# Side-chain replacements in a minibinder against a bacterial NADH:ubiquinone oxidoreductase intermediate-associated protein 30 domain-containing protein

Target sequence, possibly one domain of the full protein: MEAKAVYDFSENASLRNWRVIDDGVMGGISQGSLRINFEGHGVFSGYVSLENYGGFSSIRYNTKPINVSGYDYISIRVYGDNKDYQLRIKSDYYDKHVYSKSFFVKNEWQEISIPLGQMKPQFRGRMLRMKNFNDKSIVEIGILIGNKVEENFTLFIDSISLK

Starting binder sequence: EILTFDEITDLIIKEVIKVLEKKKKGKIDFDELESVEDTVWMIKDSFKLKGMDPEEFEKKLDEKIKKMEQ

Predicted structure:
């Protein structure tokens, strides 16, 4: 079974299509960043503050539609900090909801494979009464930290693929 | 000066609407819209912890958004 590469944080990879989206729109003060380290890994790191109705930091990758037909999983190779993160995907720029699944990342390299069909539609933290992800393509991939605590965080990301 | 829970709710809704109005004019910024929705998620959780009704807050907010979009 052939894996399909979606994004690889090599030393030659461009961050041009990644954006850091924090909670500052309403005055929150969480601060995240994304960079590529010397080993060719993405480093999503920062601080989450609960002040001013904040409490999250995220990174988002916008891409041309990626055909997911024939694949069952979205997989991410990560090294974490014993914290929970959310993986988010969108199939359409105009949807208000995102499809999400929480995952825990240990302080070790691991591959986390999330069944595409288990990604639940959510809006404002509420799981919607809709089918789980069932589309042929995705246009955005996001990673969010929002654990309802003030915390520093660091997540190393090697690659994102379909399997 | 002490505000009731209803007064606090109305002030927060006013701020959310103000942000949405500033960002809506002439353009849709999808990343910023998603960020506003995540902020509403944080507000709902804060209200729940403080014994306020997050569903009534969200209902009032959605009514204001609907009026703004008319």
């Amino acid at each position: 079974m052939e894996a399909k590469a979606v994004y690889d944080f090599s030393e030659n990879a461009s961050l041009r299509n990644w954006r850091v989206i924090d909670d500052g729109v309403m005055g929150g003060i969480s601060q995240g960043s994304l960079r590529i380290n010397f080993e060719g890994h993405g480093v999503f790191s920062g601080y989450v503050s609960l002040e001013n109705y904040g409490g999250f930091s995220s990174i988002r990758y916008n891409t041309k539609p990626i055909n997911v037909s024939g694949y069952d999983y979205i997989s991410i190779r990560v090294y974490g900090d014993n914290k929970d993160y959310q993986l988010r995907i969108k199939s359409d720029y105009y949807d208000k909801h995102v499809y999400s699944k929480s995952f825990f990342v240990k302080n070790e390299w691991q591959e986390i494979s999330i069944p595409l069909g288990q990604m639940k539609p959510q809006f404002r933290g509420r799981m919607l009464r809709m089918k789980n992800f069932n589309d042929k393509s995705i246009v955005e991939i996001g990673i969010l930290i929002g654990n309802k605590v003030e915390e520093n965080f660091t997540l190393f990301i090697d690659s994102i693929s379909l399997k | 000066e002490i505000l009731t829970f209803d007064e606090i709710t109305d002030l927060i809704i006013k701020e959310v609407i103000k942000v949405l109005e500033k960002k809506k004019k002439g353009k849709i910024d999808f990343d910023e819209l998603e960020s506003v929705e995540d902020t509403v998620w944080m507000i709902k959780d804060s209200f729940k912890l403080k014994g306020m009704d997050p569903e009534e807050f969200e209902k009032k907010l959605d009514e204001k958004i609907k009026k703004m979009e008319q």

The site combined basic side chains on the target's strands (R19, R60, R88, K90) and loops (R124, R126, K148) with hydrophobic and aromatic loop residues, including V25, M26, Y53, F56 and Y93. The 70-residue binder laid helix 2 across this surface, while helix 1 met target M26 and Y53 and helix 3 reached target R124 and R126. All structures and outcomes described here came from computational predictions evaluated at the interface, not from measurement.

## E58A

With E58A in helix 3, the variant came out far behind the starting design in the prediction. The glutamate had formed salt bridges with target R124 and R126, and alanine has neither the charge nor the reach to do so. Their loss was a likely cause, although the variant could not be placed reliably on the target.

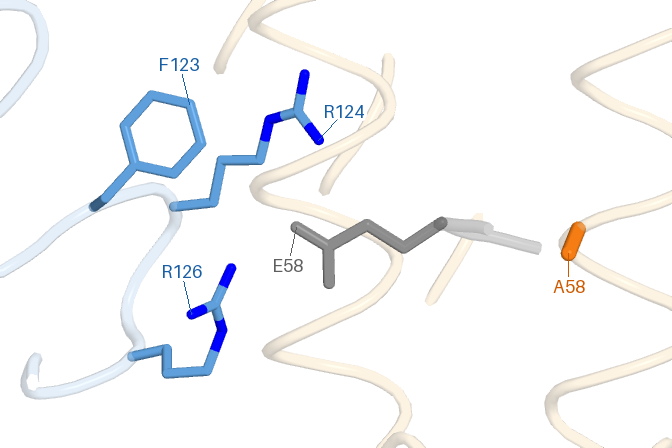
E58A laid onto the earlier pose near target F123, R124 and R126, with the old side chain gray, the new one orange and target residues blue. In every panel, a dashed line is a polar contact in that particular model; a bond that most other predictions lack is treated as absent in the text.

## E58Q

The milder replacement E58Q came out behind the starting design. Glutamine keeps the length of glutamate and can hydrogen-bond, but cannot form salt bridges with target arginines. No dependable pose emerged, yet the comparison with alanine suggested that a long polar side chain partly compensated for the missing charge.

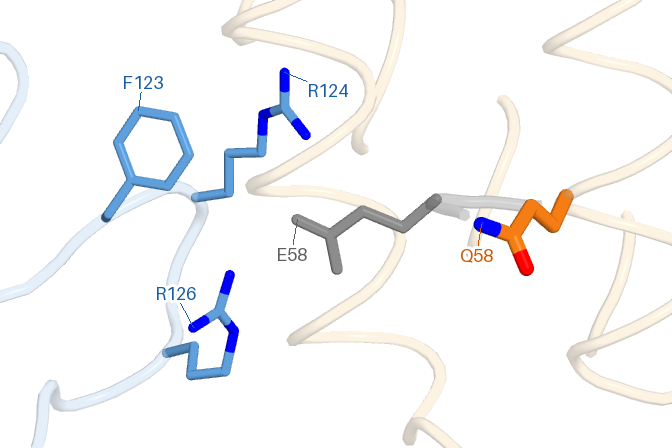
E58Q overlaid on the earlier pose beside target F123, R124 and R126.

## L61V

L61V, also in helix 3, left the variant far behind the starting design. The leucine had only grazed target R124, so direct contacts hardly explained the result, and the new binding mode was uncertain. Valine is shorter and less suited to helices, and may have disturbed the binder's own packing.

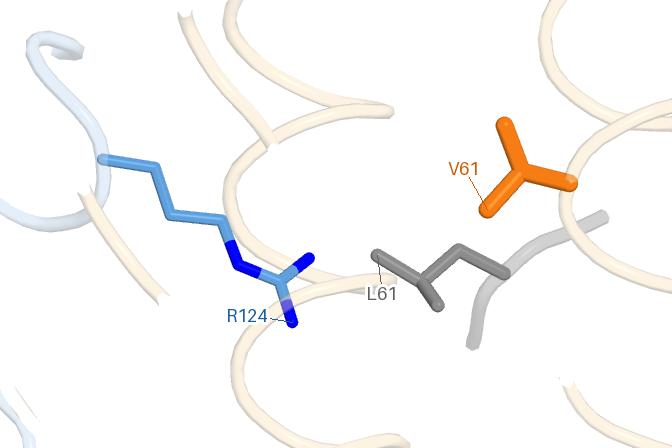
L61V superimposed on the earlier pose next to target R124.

## V40P and L61K

Combining V40P with L61K put the variant far behind in the prediction. Binder V40, in helix 2, had rested against target R124, which L61 only brushed. Proline could have distorted the helix, and lysine introduced charge at a hydrophobic position. Without a reliable pose or separate tests, neither could be singled out.

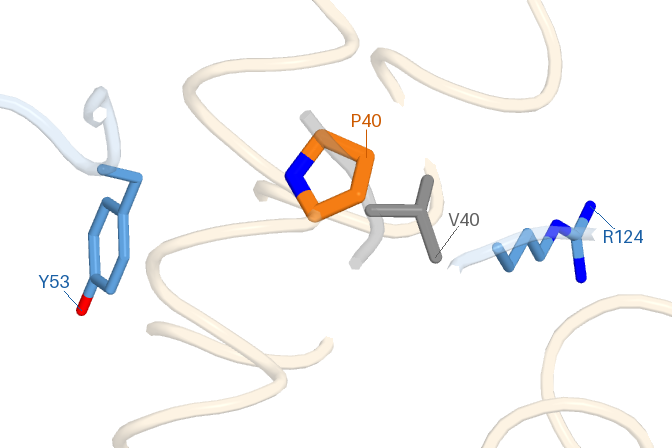
V40P laid onto the earlier pose, with target Y53 and R124.

## E37R and V40Q

The helix 2 pair E37R and V40Q came out far behind the starting design. Binder E37 had lain against target F123 and formed a salt bridge with R124, which binder V40 also touched. Charge reversal probably made that attraction repulsive, while glutamine removed a compact nonpolar surface. The modelled complex was too uncertain to confirm either effect.

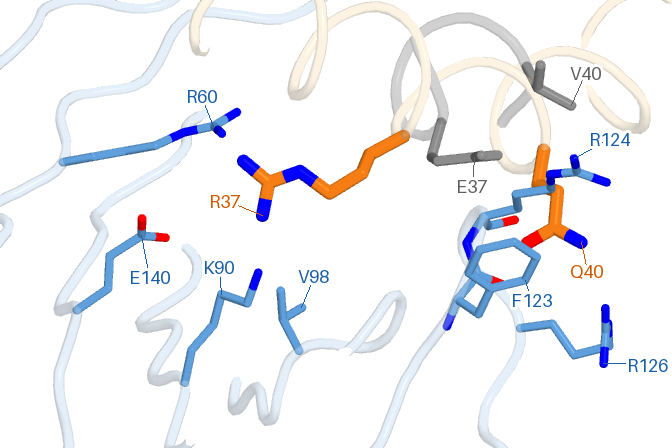
E37R and V40Q overlaid on the earlier pose, with target residues including F123, R124 and R126.

## W41E and M42Y

A variant carrying W41E and M42Y finished far behind the starting design. In helix 2, W41 had contacted target R124, G125 and L144, while M42 fitted against target G54, G55 and F56. The replacements removed one large ring and added another beside it. No convincing pose resulted, and their effects could not be separated here.

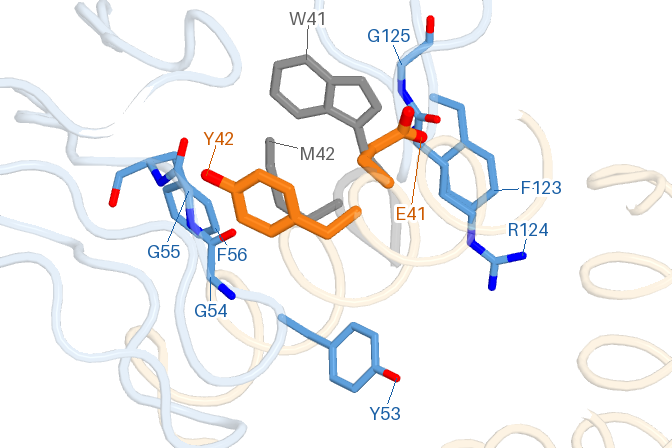
W41E and M42Y superimposed on the earlier pose, with target Y53 to F56 and F123 to G125.

## V16I and S46V

The prediction placed V16I with S46V far behind the starting design. Binder V16, in helix 1, had touched target M26, and S46, in helix 2, had touched target Y53. Both replacements added bulk, and S46V also removed a hydroxyl. Crowding was plausible, but the variant's placement was too doubtful to show it.

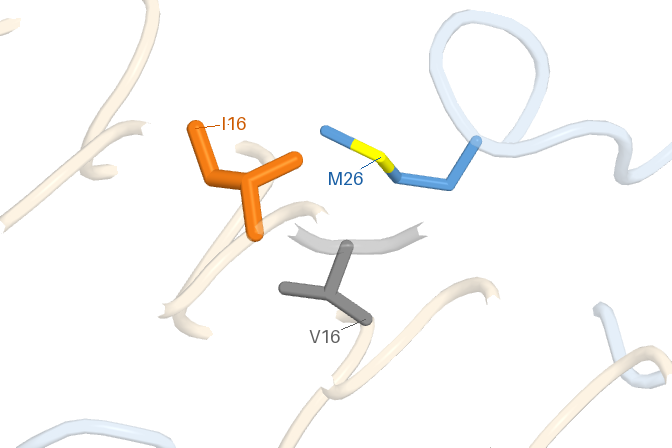
V16I beside target M26.

## I12R and V40T

Together, I12R and V40T came out far behind the starting design. Binder I12, in helix 1, had packed against target Y53, and V40 against target R124. Both positions became more polar, which may have spoiled this packing, although no trustworthy pose was available to show how.

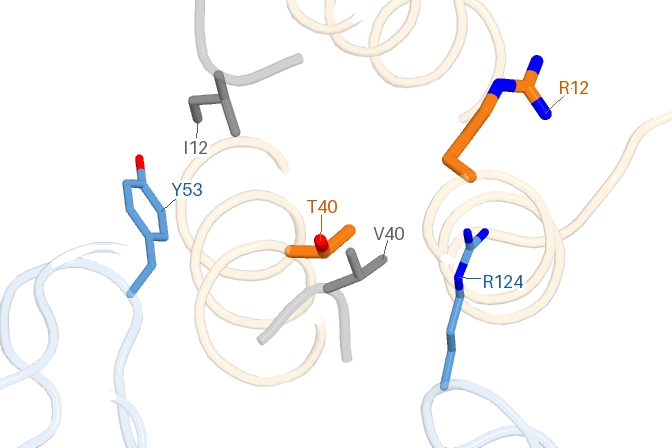
I12R and V40T laid onto the earlier pose near target Y53 and R124.

## L20Y

L20Y in helix 1 came out ahead in the prediction and became the running best. The leucine had made no consistent target contact, whereas the longer tyrosine hydrogen-bonded to target R124, a plausible source of the gain. Elsewhere, binder S35 gained contact with target V25, and binder S46 lost contact with target Y53.

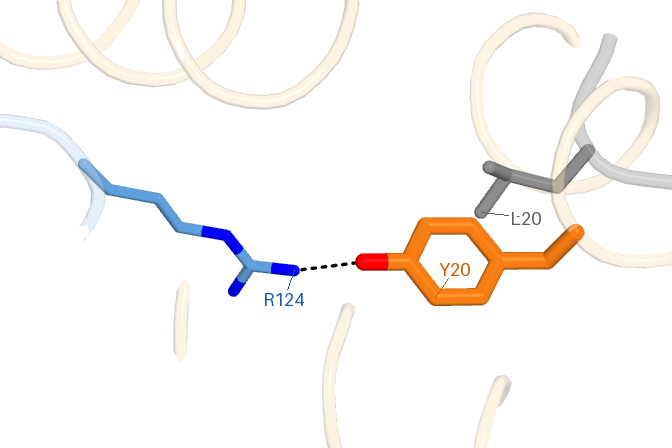
L20Y beside target R124.

## D38L and D45G

Adding D38L and D45G in helix 2 left the variant behind the L20Y design. Binder D38 had formed salt bridges with target R60 and R88, and D45 with target K148. Leucine kept the contact with target F56 and reached L144, while glycine made no lasting contact. The pose shifted, pairing binder D6 and D10 with target R126 and R124 but breaking the Y20 hydrogen bond. The new contacts apparently did not repay those losses, and glycine may also have loosened the helix.

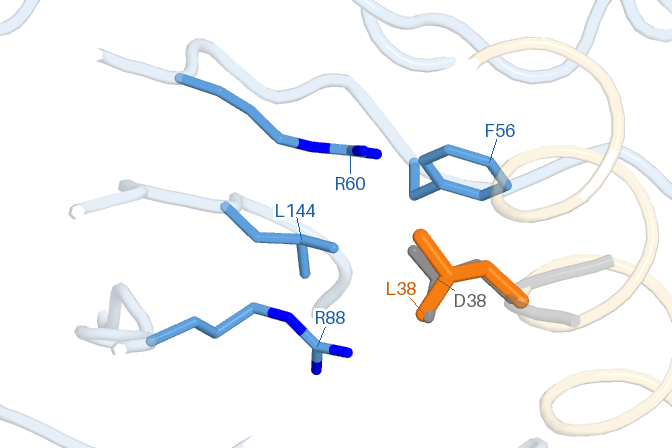
D38L among target F56, R60, R88 and L144.

## E37D and W41E

With E37D and W41E, the variant came out far ahead of the L20Y design and became the running best, carrying all three replacements forward. The shorter D37 preserved packing with target F123 and R124 and the salt bridge to R124. Binder E41 still touched target R124 and G125, but exchanged tryptophan's contact with L144 for a salt bridge to K148. Binder D29 and D31 gained salt bridges to target R19 and R60, respectively, while Y20 lost its hydrogen bond.

An extra acid plausibly suited this basic surface, but neither replacement was tested alone. W41E had fared badly alongside M42Y, so the accompanying changes evidently mattered.

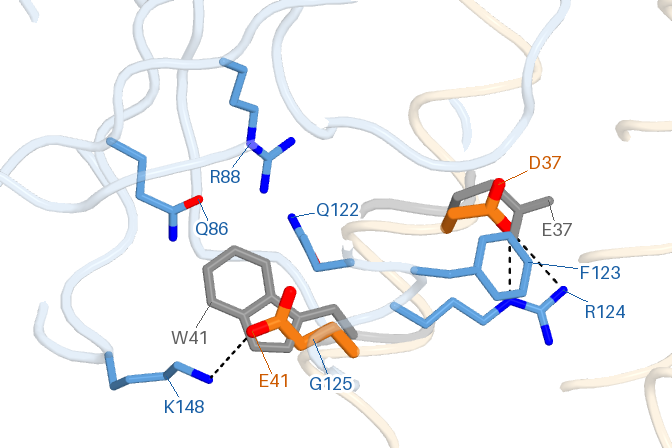
E37D and W41E with target residues including F123, R124, G125 and K148.

## M42Y

On its own, M42Y fell far behind the new running best. Methionine had fitted against target G55, F56 and K148. Tyrosine kept these contacts, added G54 and G146, and hydrogen-bonded to the G146 backbone. Farther away, however, the newly gained salt bridges of binder D29 and D31 disappeared, although binder D38 gained one to target R60. The rigid ring may have seated helix 2 less well than flexible methionine, despite touching more of the target.

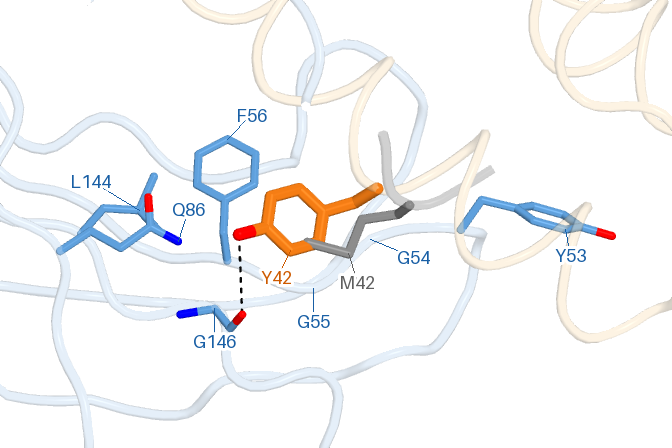
M42Y with target residues including G54, G55, F56 and G146.

## S46K

The S46K variant came out far behind in the prediction. In the running best, this helix 2 serine lay against target Y53; lysine instead hydrogen-bonded to the backbone of target L50 and G54. The salt bridges from binder D29 to target R19 and from binder D31 to target R60 were again lost, suggesting that accommodating a long side chain here carried a cost at the helix's other end.

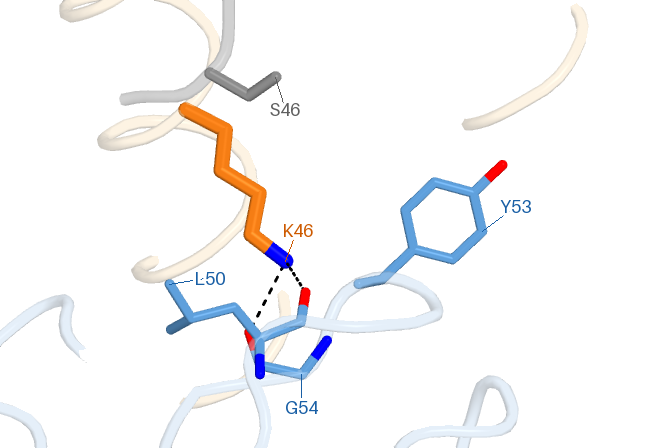
S46K near target L50, Y53 and G54.

## E21K and M42Y

Pairing E21K with M42Y put the variant far behind the running best. Binder position 21, in helix 1, made no persistent target contact with either side chain. Y42 again spread onto target G54 and G146, now without the hydrogen bond, and binder D29 lost its salt bridge to target R19. The result resembled M42Y alone, making tyrosine the likelier cause.

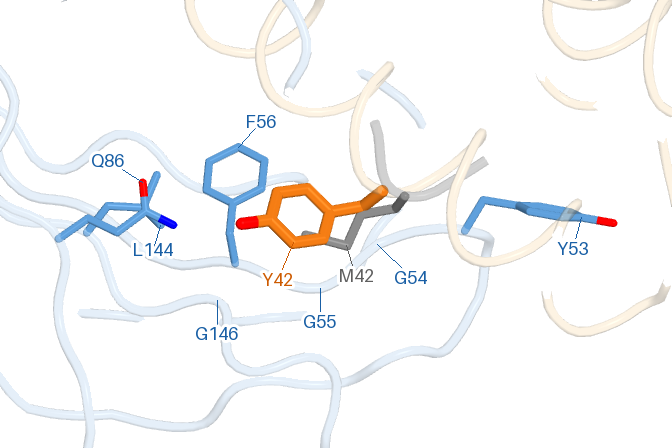
M42Y in the variant with E21K, near target G54, F56 and G146.

## M42Y and E58Q

M42Y combined with E58Q came out behind the running best. Y42 hydrogen-bonded to the backbone of target G146. Q58 gave up the salt bridges to target R124 and R126, instead bonding to the R124 backbone and resting against R126. Binder Y20 regained its hydrogen bond, but had also done so in the preceding variant, so the contacts did not clearly explain why the setback was smaller than with M42Y alone.

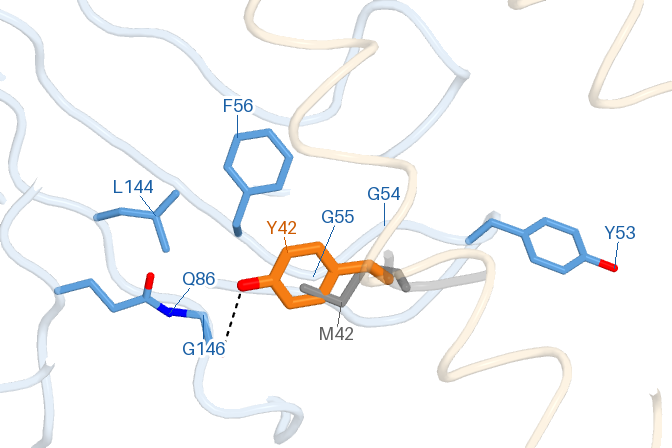
M42Y in the variant with E58Q, near target G54, F56 and G146.

## F30K

F30K came out about level with the running best and was not retained. At the start of helix 2, phenylalanine had leaned on target Y93 and Y94. Lysine kept the Y93 contact and hydrogen-bonded to its backbone, but approached the like charge of target K90. These gains and losses may have cancelled.

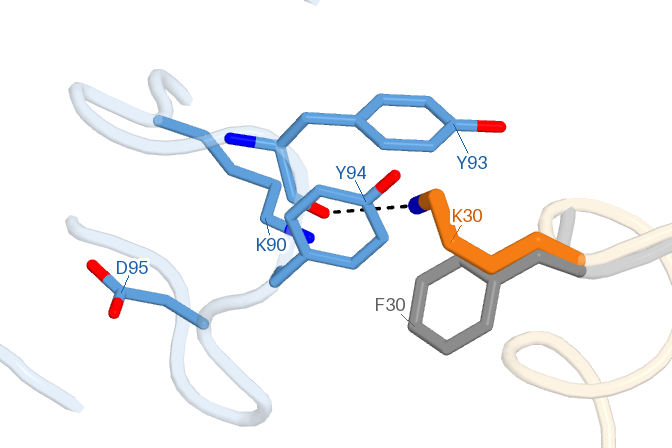
F30K beside target K90, Y93, Y94 and D95.

## S35A

S35A sent the variant far behind the running best. The helix 2 serine had packed against target F56, whereas alanine only skimmed target I21, D22, V25, F56 and R60. Binder D31 also lost its salt bridge to target R60. Although alanine favors helices, the hydroxyl may have been needed to fit this partly polar patch.

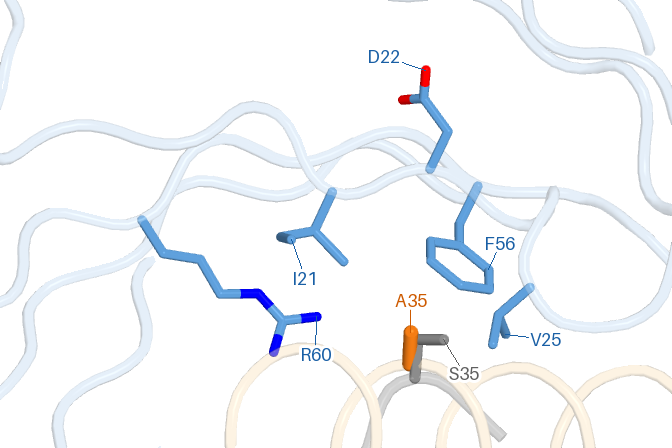
S35A among target I21, D22, V25, F56 and R60.

## T39S and L61V

With T39S and L61V, the variant ended far behind the running best. Binder T39, in helix 2, had touched target M26 and Y53; serine, lacking the methyl group, retained only M26. V61 lost leucine's faint contact with target R124. Because L61V alone had been costly in the starting design, the setback could not be assigned to T39S.

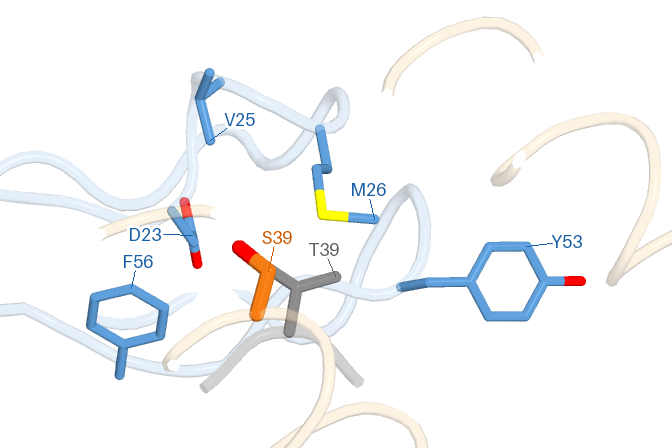
T39S with target residues including M26, Y53 and F56.

## The design carrying L20Y, E37D and W41E

The best design overall combined L20Y, E37D and W41E. It came out far ahead of the starting design, with a confidently predicted interface.

Final binder sequence: EILTFDEITDLIIKEVIKVYEKKKKGKIDFDELESVDDTVEMIKDSFKLKGMDPEEFEKKLDEKIKKMEQ

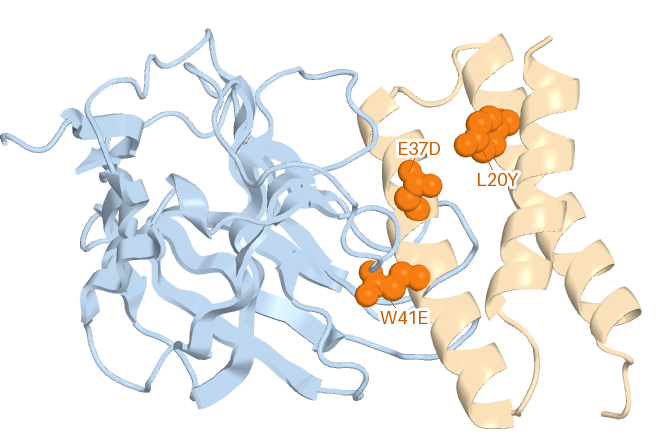
The whole final complex, with the target pale blue, the binder pale orange and side chains that differ from the start as orange spheres.

Against this target, the predictions favored an acidic binder face. Binder D29, D31, E34 and D38 met the target's R19, R60, R88 and K90 cluster; binder D37, E58 and D62 engaged target R124, with E58 also reaching R126; and binder E41 and D45 paired with target K148. D37 and E41 were favored as a pair, while Y20 helped when introduced but lacked its hydrogen bond in the final model.

Around these charges, the favored design used aliphatic I12, V16, V19 and I43 against target V25, M26 and Y53, flexible M42 against target G55 and F56, and compact side chains at S35, T39, V40 and S46. Binder position 30 tolerated lysine. The predictions disfavored neutralizing E58, shortening L61, removing the S35 hydroxyl, and placing tyrosine at 42 or lysine at 46, even when those larger residues added hydrogen bonds. Removing the acids at 37, 38 and 45 or replacing V40 also appeared unfavorable, although that evidence came only from combined replacements.